Engineer: How does an antibody grip a site where acids, bases and greasy phenylalanines lie side by side? That is the problem posed by small ribosomal subunit protein bS6 from the Patescibacteria group.

Target sequence: MKENKIKYQIVVVLDPKVEKKEVFIDKIGDFIDGMGAKVAKKENLGTKELAYEIKENNKADFWILNVESEKNLKFNDFNVFLNREVNVIRYLILK

Starting antibody Fv: VH: QVQLVQSGAEVKKPGASVKVSCKASGYDFSRAYAHWVRQAPGQGLEWMGYILQKYDIIKYNEKFRGKATMTSDTSASTAYMELSSLRSDDTAVYYCARMLQGYYYMDYWGQGTTVTVSS VL: DIVMTQSPSTLSASVGDRVTITCKASQDIDDDLAWYQQKPGKAPKLLISDADTLESGVPSRFSGSGSGTEFTLTISSLQPDDFATYFCQQYDSDSMTFGQGTKLEIK

Predicted complex (target, then binder):
């Protein structure tokens, strides 16, 4: 029944003006750790131009968190947590 | 070792309120969910809600919204559940429980607090 | 809310018997199901998580199976310590619900 790990990618789009972006990413990783999952890899894709302006930004800093779990994760509280973060322009949870 | 110790039994009159405490030890209280579950006499288990202190996340079963208020004190590693406007059908054992991280089932339970509401 | 229905409500059995308790969900809950044992005057104790994962310290005579909407708890050779009430609980949603319980009695 538990022969495969479940993998998620979490794309985090940050305000390009944020200082210490890694601190915010580590905060997100800490939440994921509390969910009983592991952040296997963090990737900074750098600052990219946006096809249209989002929250008065035409550029944003893109991060990917590769997450592994033994079980299906429930993201309801994670969504509450990230929706409170003013420095997070957008995020996507991909399975 | 994980332990949850609840406050003692309460006898209350209709219309009163009661606050039940649940003191945790053996784990990082602020990083785990505290759940409240009630069991009326001779009945099954009914989930009331949870609190995740570190992120100020509180979720109520809608049946208990307005009836129950969950809070916590991280410095005391203690969760609280207050019941207001007590009625006789609020008579039950109230359990606190720790949730396994990220999976929403309860691996350690307090001993229960009996609340009796009688005129 | 996801309704969890257990059967039977009461089960009479003898020491050494193989017993099976069923839990049905009103919708697909994948394997997001736990089983608890509760003895009179005591808090529930977690036995099984994720439908089939035995918790540490739980005797190997307990097993769980199922996915989707139908789940079973099996005790392969009933012991005196196993006479208790058993509850299933779904956690597919963050609005959790329990089955009504199955009381396992000595015959």
């Amino acid at each position: 029944m538990k022969e495969n790990k479940i993998k998620y990618q979490i794309v985090v789009v940050l305000d390009p003006k944020v200082e210490k972006k890694e601190v915010f990413i580590d905060k997100i990783g800490d939440f994921i750790d509390g969910m009983g999952a592991k952040v296997a890899k963090k990737e900074n894709l750098g600052t990219k131009e946006l096809a249209y302006e989002i929250k008065e930004n035409n550029k944003a800093d893109f991060w990917i968190l590769n997450v592994e779990s033994e079980k299906n994760l429930k993201f309801n509280d994670f969504n509450v947590f990230l929706n409170r973060e003013v420095n997070v322009i957008r995020y996507l949870i991909l399975k | 070792q994980v332990q949850l110790v609840q406050s003692g039994a309460e006898v209350k009159k209709p219309g009163a309120s009661v606050k039940v405490s649940c003191k945790a030890s053996g784990y990082d209280f602020s990083r785990a969910y505290a759940h409240w579950v009630r069991q009326a006499p001779g009945q099954g288990l009914e989930w009331m809600g949870y609190i995740l202190q570190k992120y100020d996340i509180i979720k109520y079963n809608e049946k208990f919204r307005g009836k129950a208020t969950m809070t916590s004190d991280t410095s005391a590693s203690t969760a609280y559940m207050e019941l207001s406007s007590l009625r006789s059908d609020d008579t039950a054992v109230y359990y606190c429980a720790r949730m396994l991280q990220g999976y929403y089932y309860m691996d350690y339970w307090g001993q229960g607090t009996t609340v009796t509401v009688s005129s | 809310d996801i309704v969890m229905t257990q059967s039977p409500s009461t089960l009479s059995a003898s020491v050494g018997d193989r017993v099976t308790i069923t839990c049905k969900a009103s919708q697909d809950i994948d394997d997001d199901l736990a089983w608890y044992q509760q003895k009179p005057g005591k808090a529930p104790k977690l036995l099984i998580s994720d439908a089939d994962t035995l918790e540490s310290g739980v005797p190997s005579r307990f097993s769980g199976s199922g996915s989707g909407t139908e789940f079973t708890l099996t005790i392969s050779s009933l012991q005196p310590d196993d006479f208790a009430t058993y509850f299933c609980q779904q956690y597919d949603s963050d609005s959790m619900t329990f089955g009504q319980g199955t009381k396992l009695e000595i015959k």

Analyst: Every structure and binding outcome here is a computational estimate, and none has been measured. HC and LC mark the antibody's heavy and light chains, each numbered sequentially; residues without a chain label are the target's.

Initially, HC Arg31 pairs with Asp30 and Asp33, HC Tyr55 rests against Phe31 and Phe81, and other HC tyrosines hydrogen-bond to Asp77. LC aspartates meet Lys71 and Lys74. Each mutant is built on and compared with the incumbent, the best design so far.

Engineer: What does LC p.Ser93Asp do?

Analyst: This CDR-L3 serine has no lasting target contact. The mutant ranks about level, so the starting design stays. The aspartate finds no partner either, and contact changes elsewhere apparently balance out.

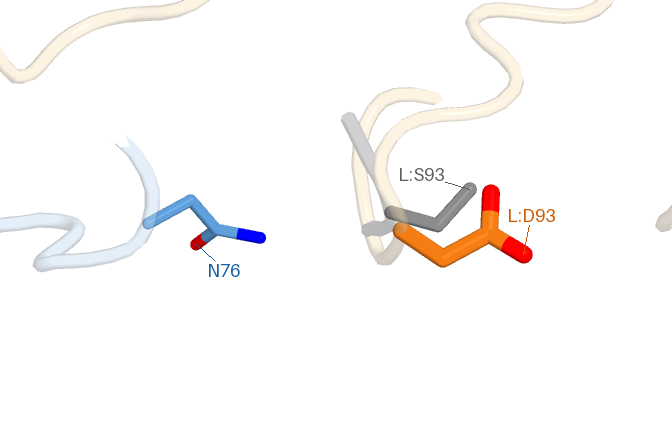
LC p.Ser93Asp near target Asp-free side chain Asn76, with the old side chain gray, the new orange and the target blue. Each close-up shows one of several predicted models, with close polar atoms joined by dashes; a bond that most other predictions lack is treated as absent in the text.

Engineer: And HC p.Gln101Arg with HC p.Tyr103Thr?

Analyst: In CDR-H3, the glutamine lies against Gly34 and Met35, while the tyrosine touches Lys71 and hydrogen-bonds to the Gly36 backbone. The pair ranks worse. No reliable binding geometry emerges; added bulk and charge, or the missing ring, could be responsible.

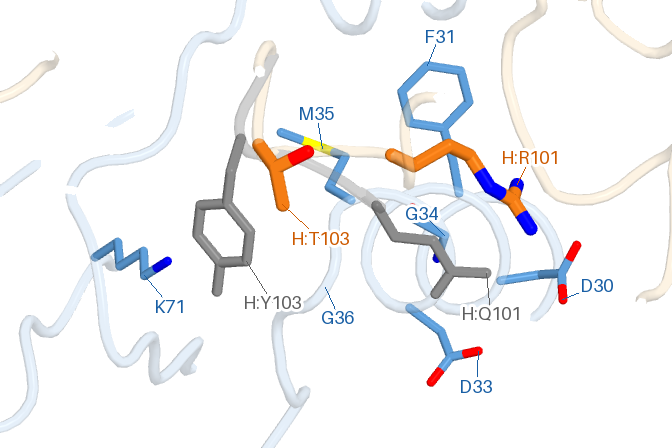
HC p.Gln101Arg and HC p.Tyr103Thr overlaid on the earlier pose, near target Gly34, Met35, Gly36 and Lys71.

Engineer: How about HC p.Tyr55Asp plus HC p.Gly102Leu?

Analyst: The CDR-H2 tyrosine contacts both phenylalanines, Asp30 and Arg84; the CDR-H3 glycine grazes Met35 and Leu73. The combination is computed to be unfavorable. Its placement is uncertain, but an acid beside phenylalanines or a crowded loop could each be costly.

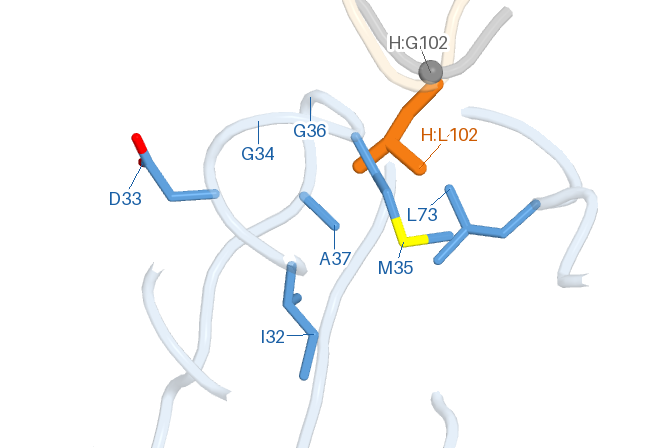
HC p.Gly102Leu overlaid on the earlier pose, near target Met35 and Leu73.

Engineer: What about LC p.Tyr91Leu with LC p.Asp94Arg?

Analyst: These CDR-L3 residues only brush Lys74 and Asn76, respectively. The modelled interaction gets weaker. Without a dependable structure, neither swap can be singled out.

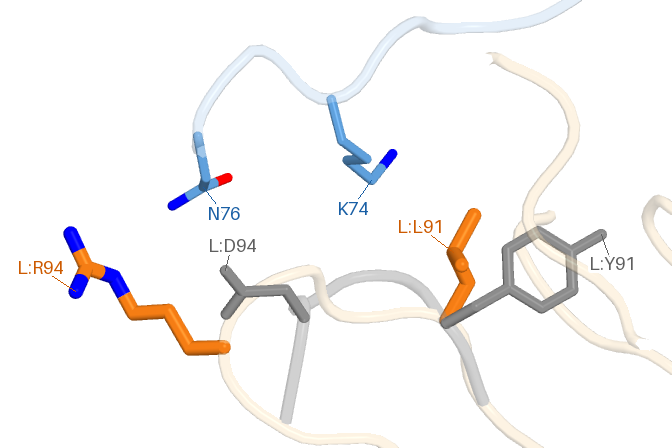
LC p.Tyr91Leu and LC p.Asp94Arg overlaid on the earlier pose, near target Lys74 and Asn76.

Engineer: And LC p.Asp94Ile alone?

Analyst: Replacing the aspartate at the edge of Asn76 ranks worse. The new contacts are unresolved, though a hydrocarbon plausibly suits that polar neighbor poorly.

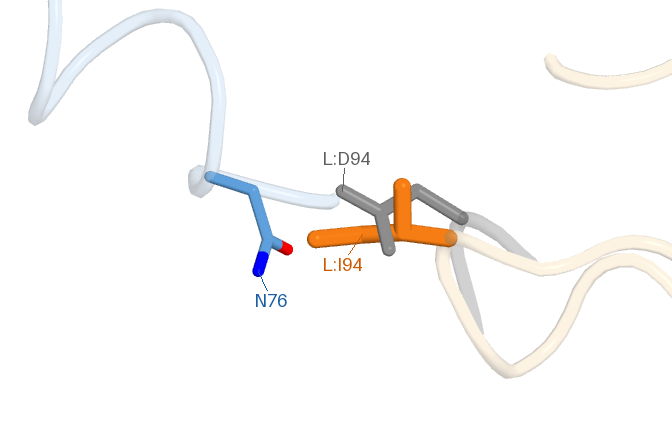
LC p.Asp94Ile overlaid on the earlier pose, near target Asn76.

Engineer: What happens with LC p.Asp94Ser?

Analyst: The same light contact with Asn76 is at stake, and the swap is computed to be unfavorable, again without a trustworthy pose. Arginine, isoleucine and serine all remove the carboxylate, suggesting that it matters beyond simple polarity.

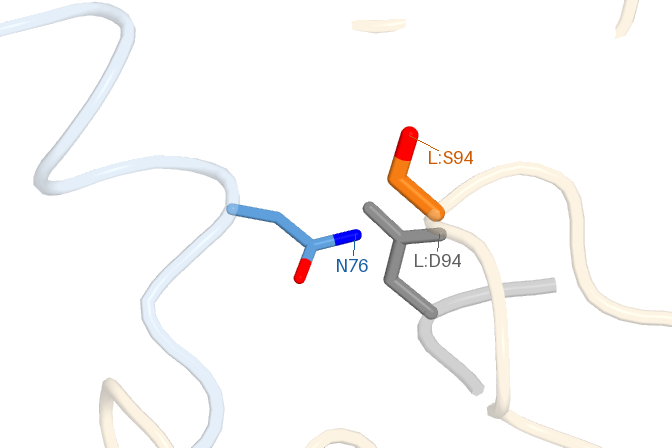
LC p.Asp94Ser beside target Asn76.

Engineer: How does HC p.Tyr33Lys with LC p.Asp92Gln fare?

Analyst: The CDR-H1 tyrosine leans on and hydrogen-bonds to Asp77; the CDR-L3 aspartate skims Lys74. This mutant ranks better and becomes the incumbent. HC Lys33 forms a salt bridge with Asp77, while LC Gln92 remains peripheral. Elsewhere, HC Ile57 gains Val80 and LC Asp50 loses its bridge to Lys71. The new charge pair probably helps, although the swaps are not separated.

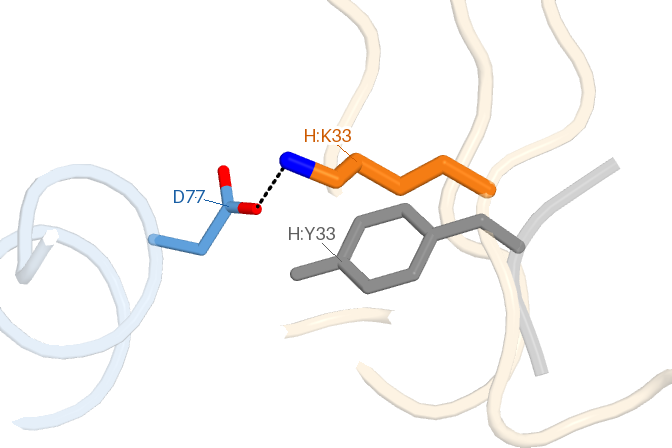
HC p.Tyr33Lys beside target Asp77.

Engineer: And HC p.Gln53Ile with LC p.Asp32Glu?

Analyst: The CDR-H2 glutamine has no persistent partner, and the CDR-L1 aspartate pairs with Lys74. The modelled interaction gets stronger, so both swaps carry forward. The longer glutamate keeps the salt bridge. HC Ile53 stays off the target, but HC Leu52 now reaches Phe31, and HC Ile57 both phenylalanines. Either longer reach or repacking could explain the gain.

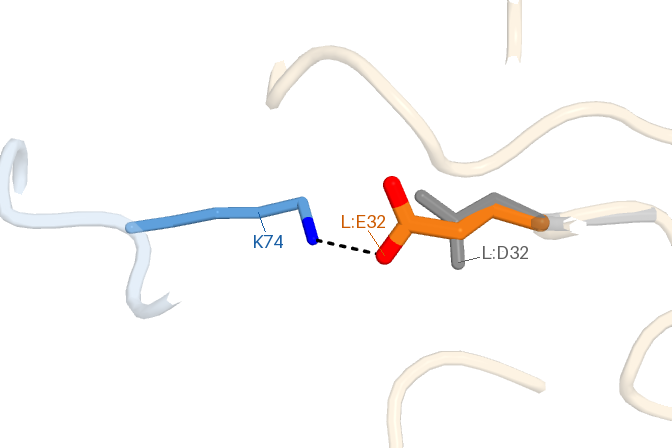
LC p.Asp32Glu beside target Lys74.

Engineer: What about HC p.Leu52Val plus HC p.Lys59Leu?

Analyst: Within CDR-H2, the leucine touches Phe31 and Asp77, while the lysine holds no steady contact. The mutant ranks far worse. Valine retains only Asp77, and HC Leu59 meets Asn76 and Asp77. Shorter reach may hurt, as may trading a positive charge for hydrocarbon beside an acid.

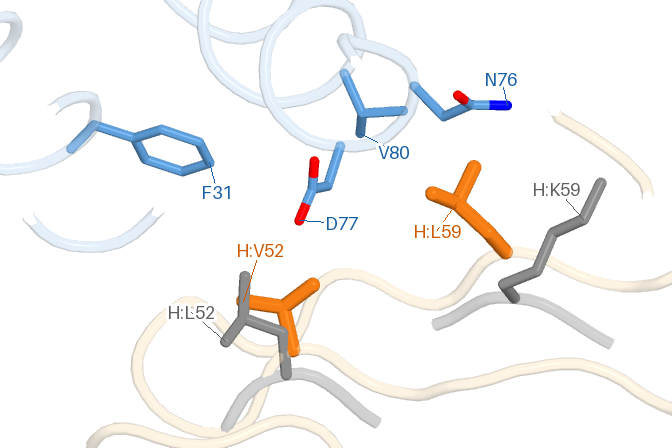
HC p.Leu52Val and HC p.Lys59Leu among target Phe31, Asn76, Asp77 and Val80.

Engineer: And HC p.Gln101Gly with LC p.Gln92Tyr?

Analyst: HC Gln101 now hydrogen-bonds to the Asp33 backbone and touches Gly34; LC Gln92 grazes Lys74. Together the swaps are computed to be unfavorable. The antibody shifts, gaining backbone hydrogen bonds from glycine to Gly34 and tyrosine to Lys74, while HC Leu52 and HC Ile57 leave the phenylalanines. Perhaps the new bonds do not repay that loss.

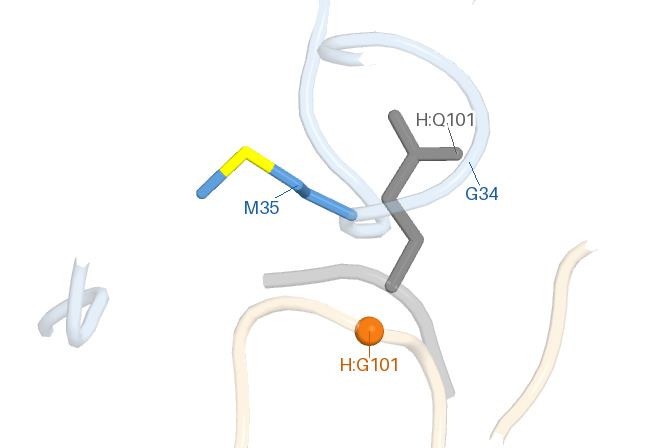
HC p.Gln101Gly beside target Gly34 and Met35.

Engineer: What does LC p.Tyr91Trp do?

Analyst: The tyrosine just reaches Lys74. With tryptophan, the modelled interaction gets much weaker. A backbone hydrogen bond to Lys74 appears, but HC Leu52 loses Phe31 and HC Ile57 loses Phe81. The larger ring may disturb the fit, though these contacts hardly explain so large a drop.

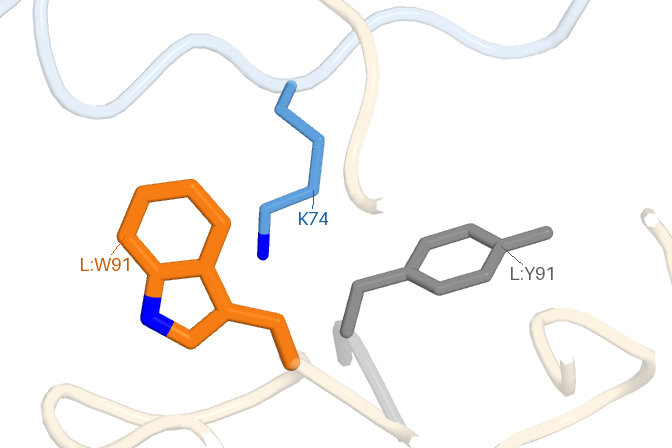
LC p.Tyr91Trp beside target Lys74.

Engineer: How about HC p.Gln101Ile?

Analyst: This replaces the glutamine touching Asp33 and Gly34, and ranks far worse. No convincing pose results. A branched, nonpolar side chain probably fits badly against exposed backbone, to which it cannot hydrogen-bond.

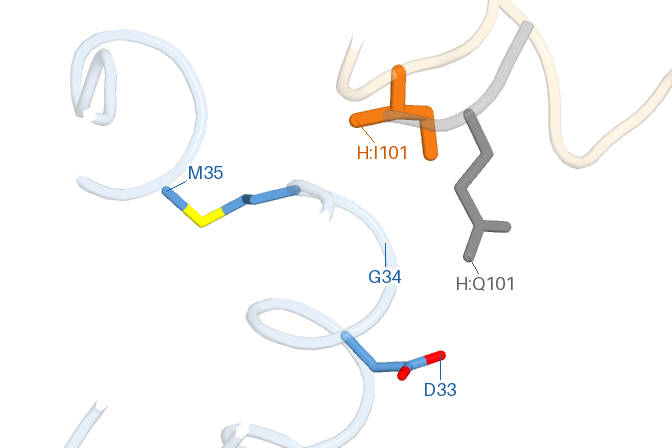
HC p.Gln101Ile overlaid on the earlier pose, near target Asp33, Gly34 and Met35.

Engineer: And HC p.Leu52Ile with LC p.Gln92Arg?

Analyst: The leucine spans Phe31 and Asp77; the glutamine skims Lys74. The modelled interaction gets weaker. Isoleucine, like valine, keeps only Asp77, while arginine scarcely contacts Lys74. Branching near the backbone or repulsion between positive charges could be the cause.

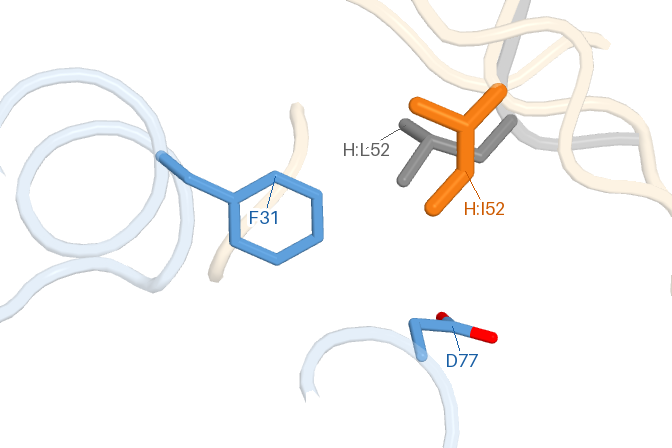
HC p.Leu52Ile beside target Phe31 and Asp77.

Engineer: What happens with HC p.Gln101Ser?

Analyst: Again the glutamine's contacts are Asp33 and Gly34. The swap is computed to be favorable and joins the incumbent. The pose shifts: serine hydrogen-bonds to the backbone of Gly34 and Met35, and HC Gly102 pairs backbone to backbone with Met35 and Lys74. HC Leu52 and HC Ile57 leave the phenylalanines here too, so that loss can be tolerated. Serine seems to combine small size with side-chain hydrogen bonding, as arginine, glycine and isoleucine cannot.

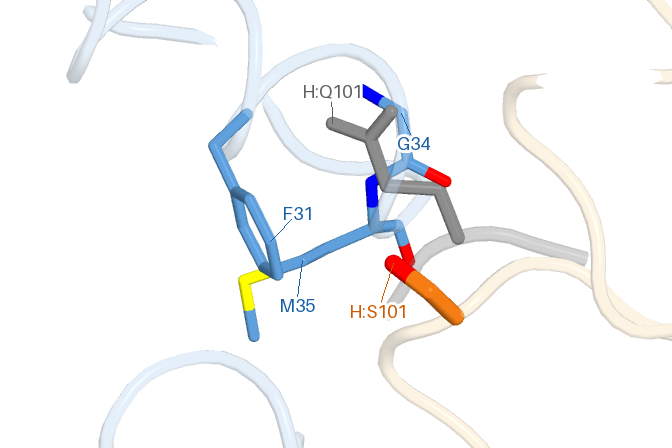
HC p.Gln101Ser beside target Phe31, Gly34 and Met35.

Engineer: How about HC p.Arg31Asn plus HC p.Tyr55Val?

Analyst: The CDR-H1 arginine bridges to Asp33, bonds to the Asp30 backbone and touches Gly34. The tyrosine covers both phenylalanines, with a backbone hydrogen bond to Arg84. The pair is computed to be strongly unfavorable. Its geometry is uncertain; losing the charge, the ring or both may be responsible.

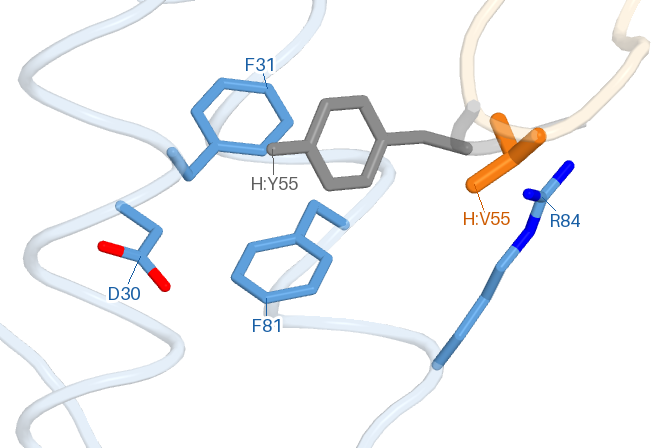
HC p.Tyr55Val overlaid on the earlier pose, near target Asp30, Phe31, Phe81 and Arg84.

Engineer: And HC p.Tyr55Asn with LC p.Tyr91Asp?

Analyst: HC Tyr55 has those same contacts, and LC Tyr91 now makes a backbone hydrogen bond to Lys74. This mutant ranks far worse and has no reliable placement. Every replacement of either tyrosine fares poorly, suggesting their shapes matter, although HC Tyr55 never changes alone.

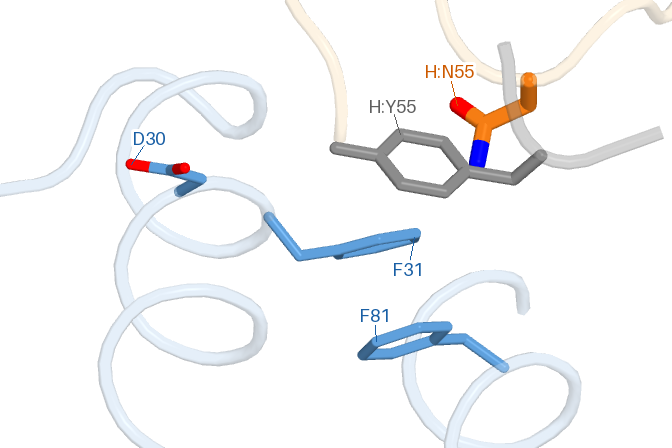
HC p.Tyr55Asn beside target Asp30, Phe31 and Phe81.

Engineer: Which design leads overall?

Analyst: The one carrying HC p.Tyr33Lys, HC p.Gln53Ile, HC p.Gln101Ser, LC p.Asp32Glu and LC p.Asp92Gln. It ranks far better than the start, with moderate confidence in its predicted interface.

Its sequence: VH: QVQLVQSGAEVKKPGASVKVSCKASGYDFSRAKAHWVRQAPGQGLEWMGYILIKYDIIKYNEKFRGKATMTSDTSASTAYMELSSLRSDDTAVYYCARMLSGYYYMDYWGQGTTVTVSS VL: DIVMTQSPSTLSASVGDRVTITCKASQDIDDELAWYQQKPGKAPKLLISDADTLESGVPSRFSGSGSGTEFTLTISSLQPDDFATYFCQQYQSDSMTFGQGTKLEIK

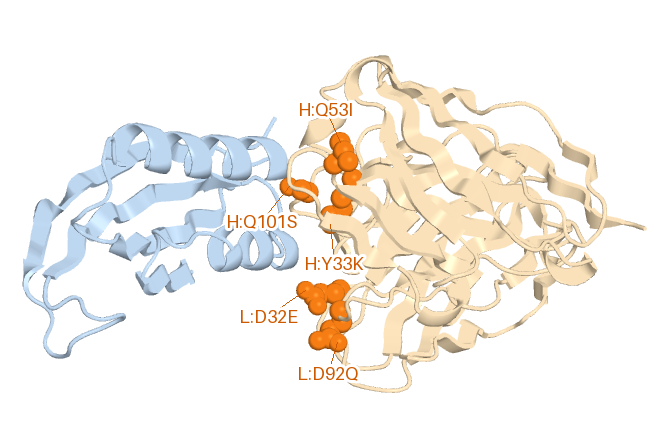
The whole final complex, with the target pale blue, the antibody pale orange and side chains differing from the start as orange spheres.

Engineer: So what does this target want from a binder?

Analyst: The predictions favor complementary charges around an aromatic contact: HC Arg31 and HC Lys33 facing Asp33 and Asp77, LC Glu32 and LC Glu55 facing Lys74 and Lys71, and HC Tyr55 covering Phe31 and Phe81. HC Tyr50 and HC Tyr104 add hydrogen bonds to Asp77. Against the backbone near Gly34 and Met35, they favor small, polar HC Ser101 beside HC Gly102.

They disfavor isoleucine at HC position 101, tryptophan at LC position 91, and removing LC Asp94, which now hydrogen-bonds to Asn76. Less certainly, because the evidence comes from paired swaps, they also favor keeping HC Leu52 and the ring of HC Tyr55.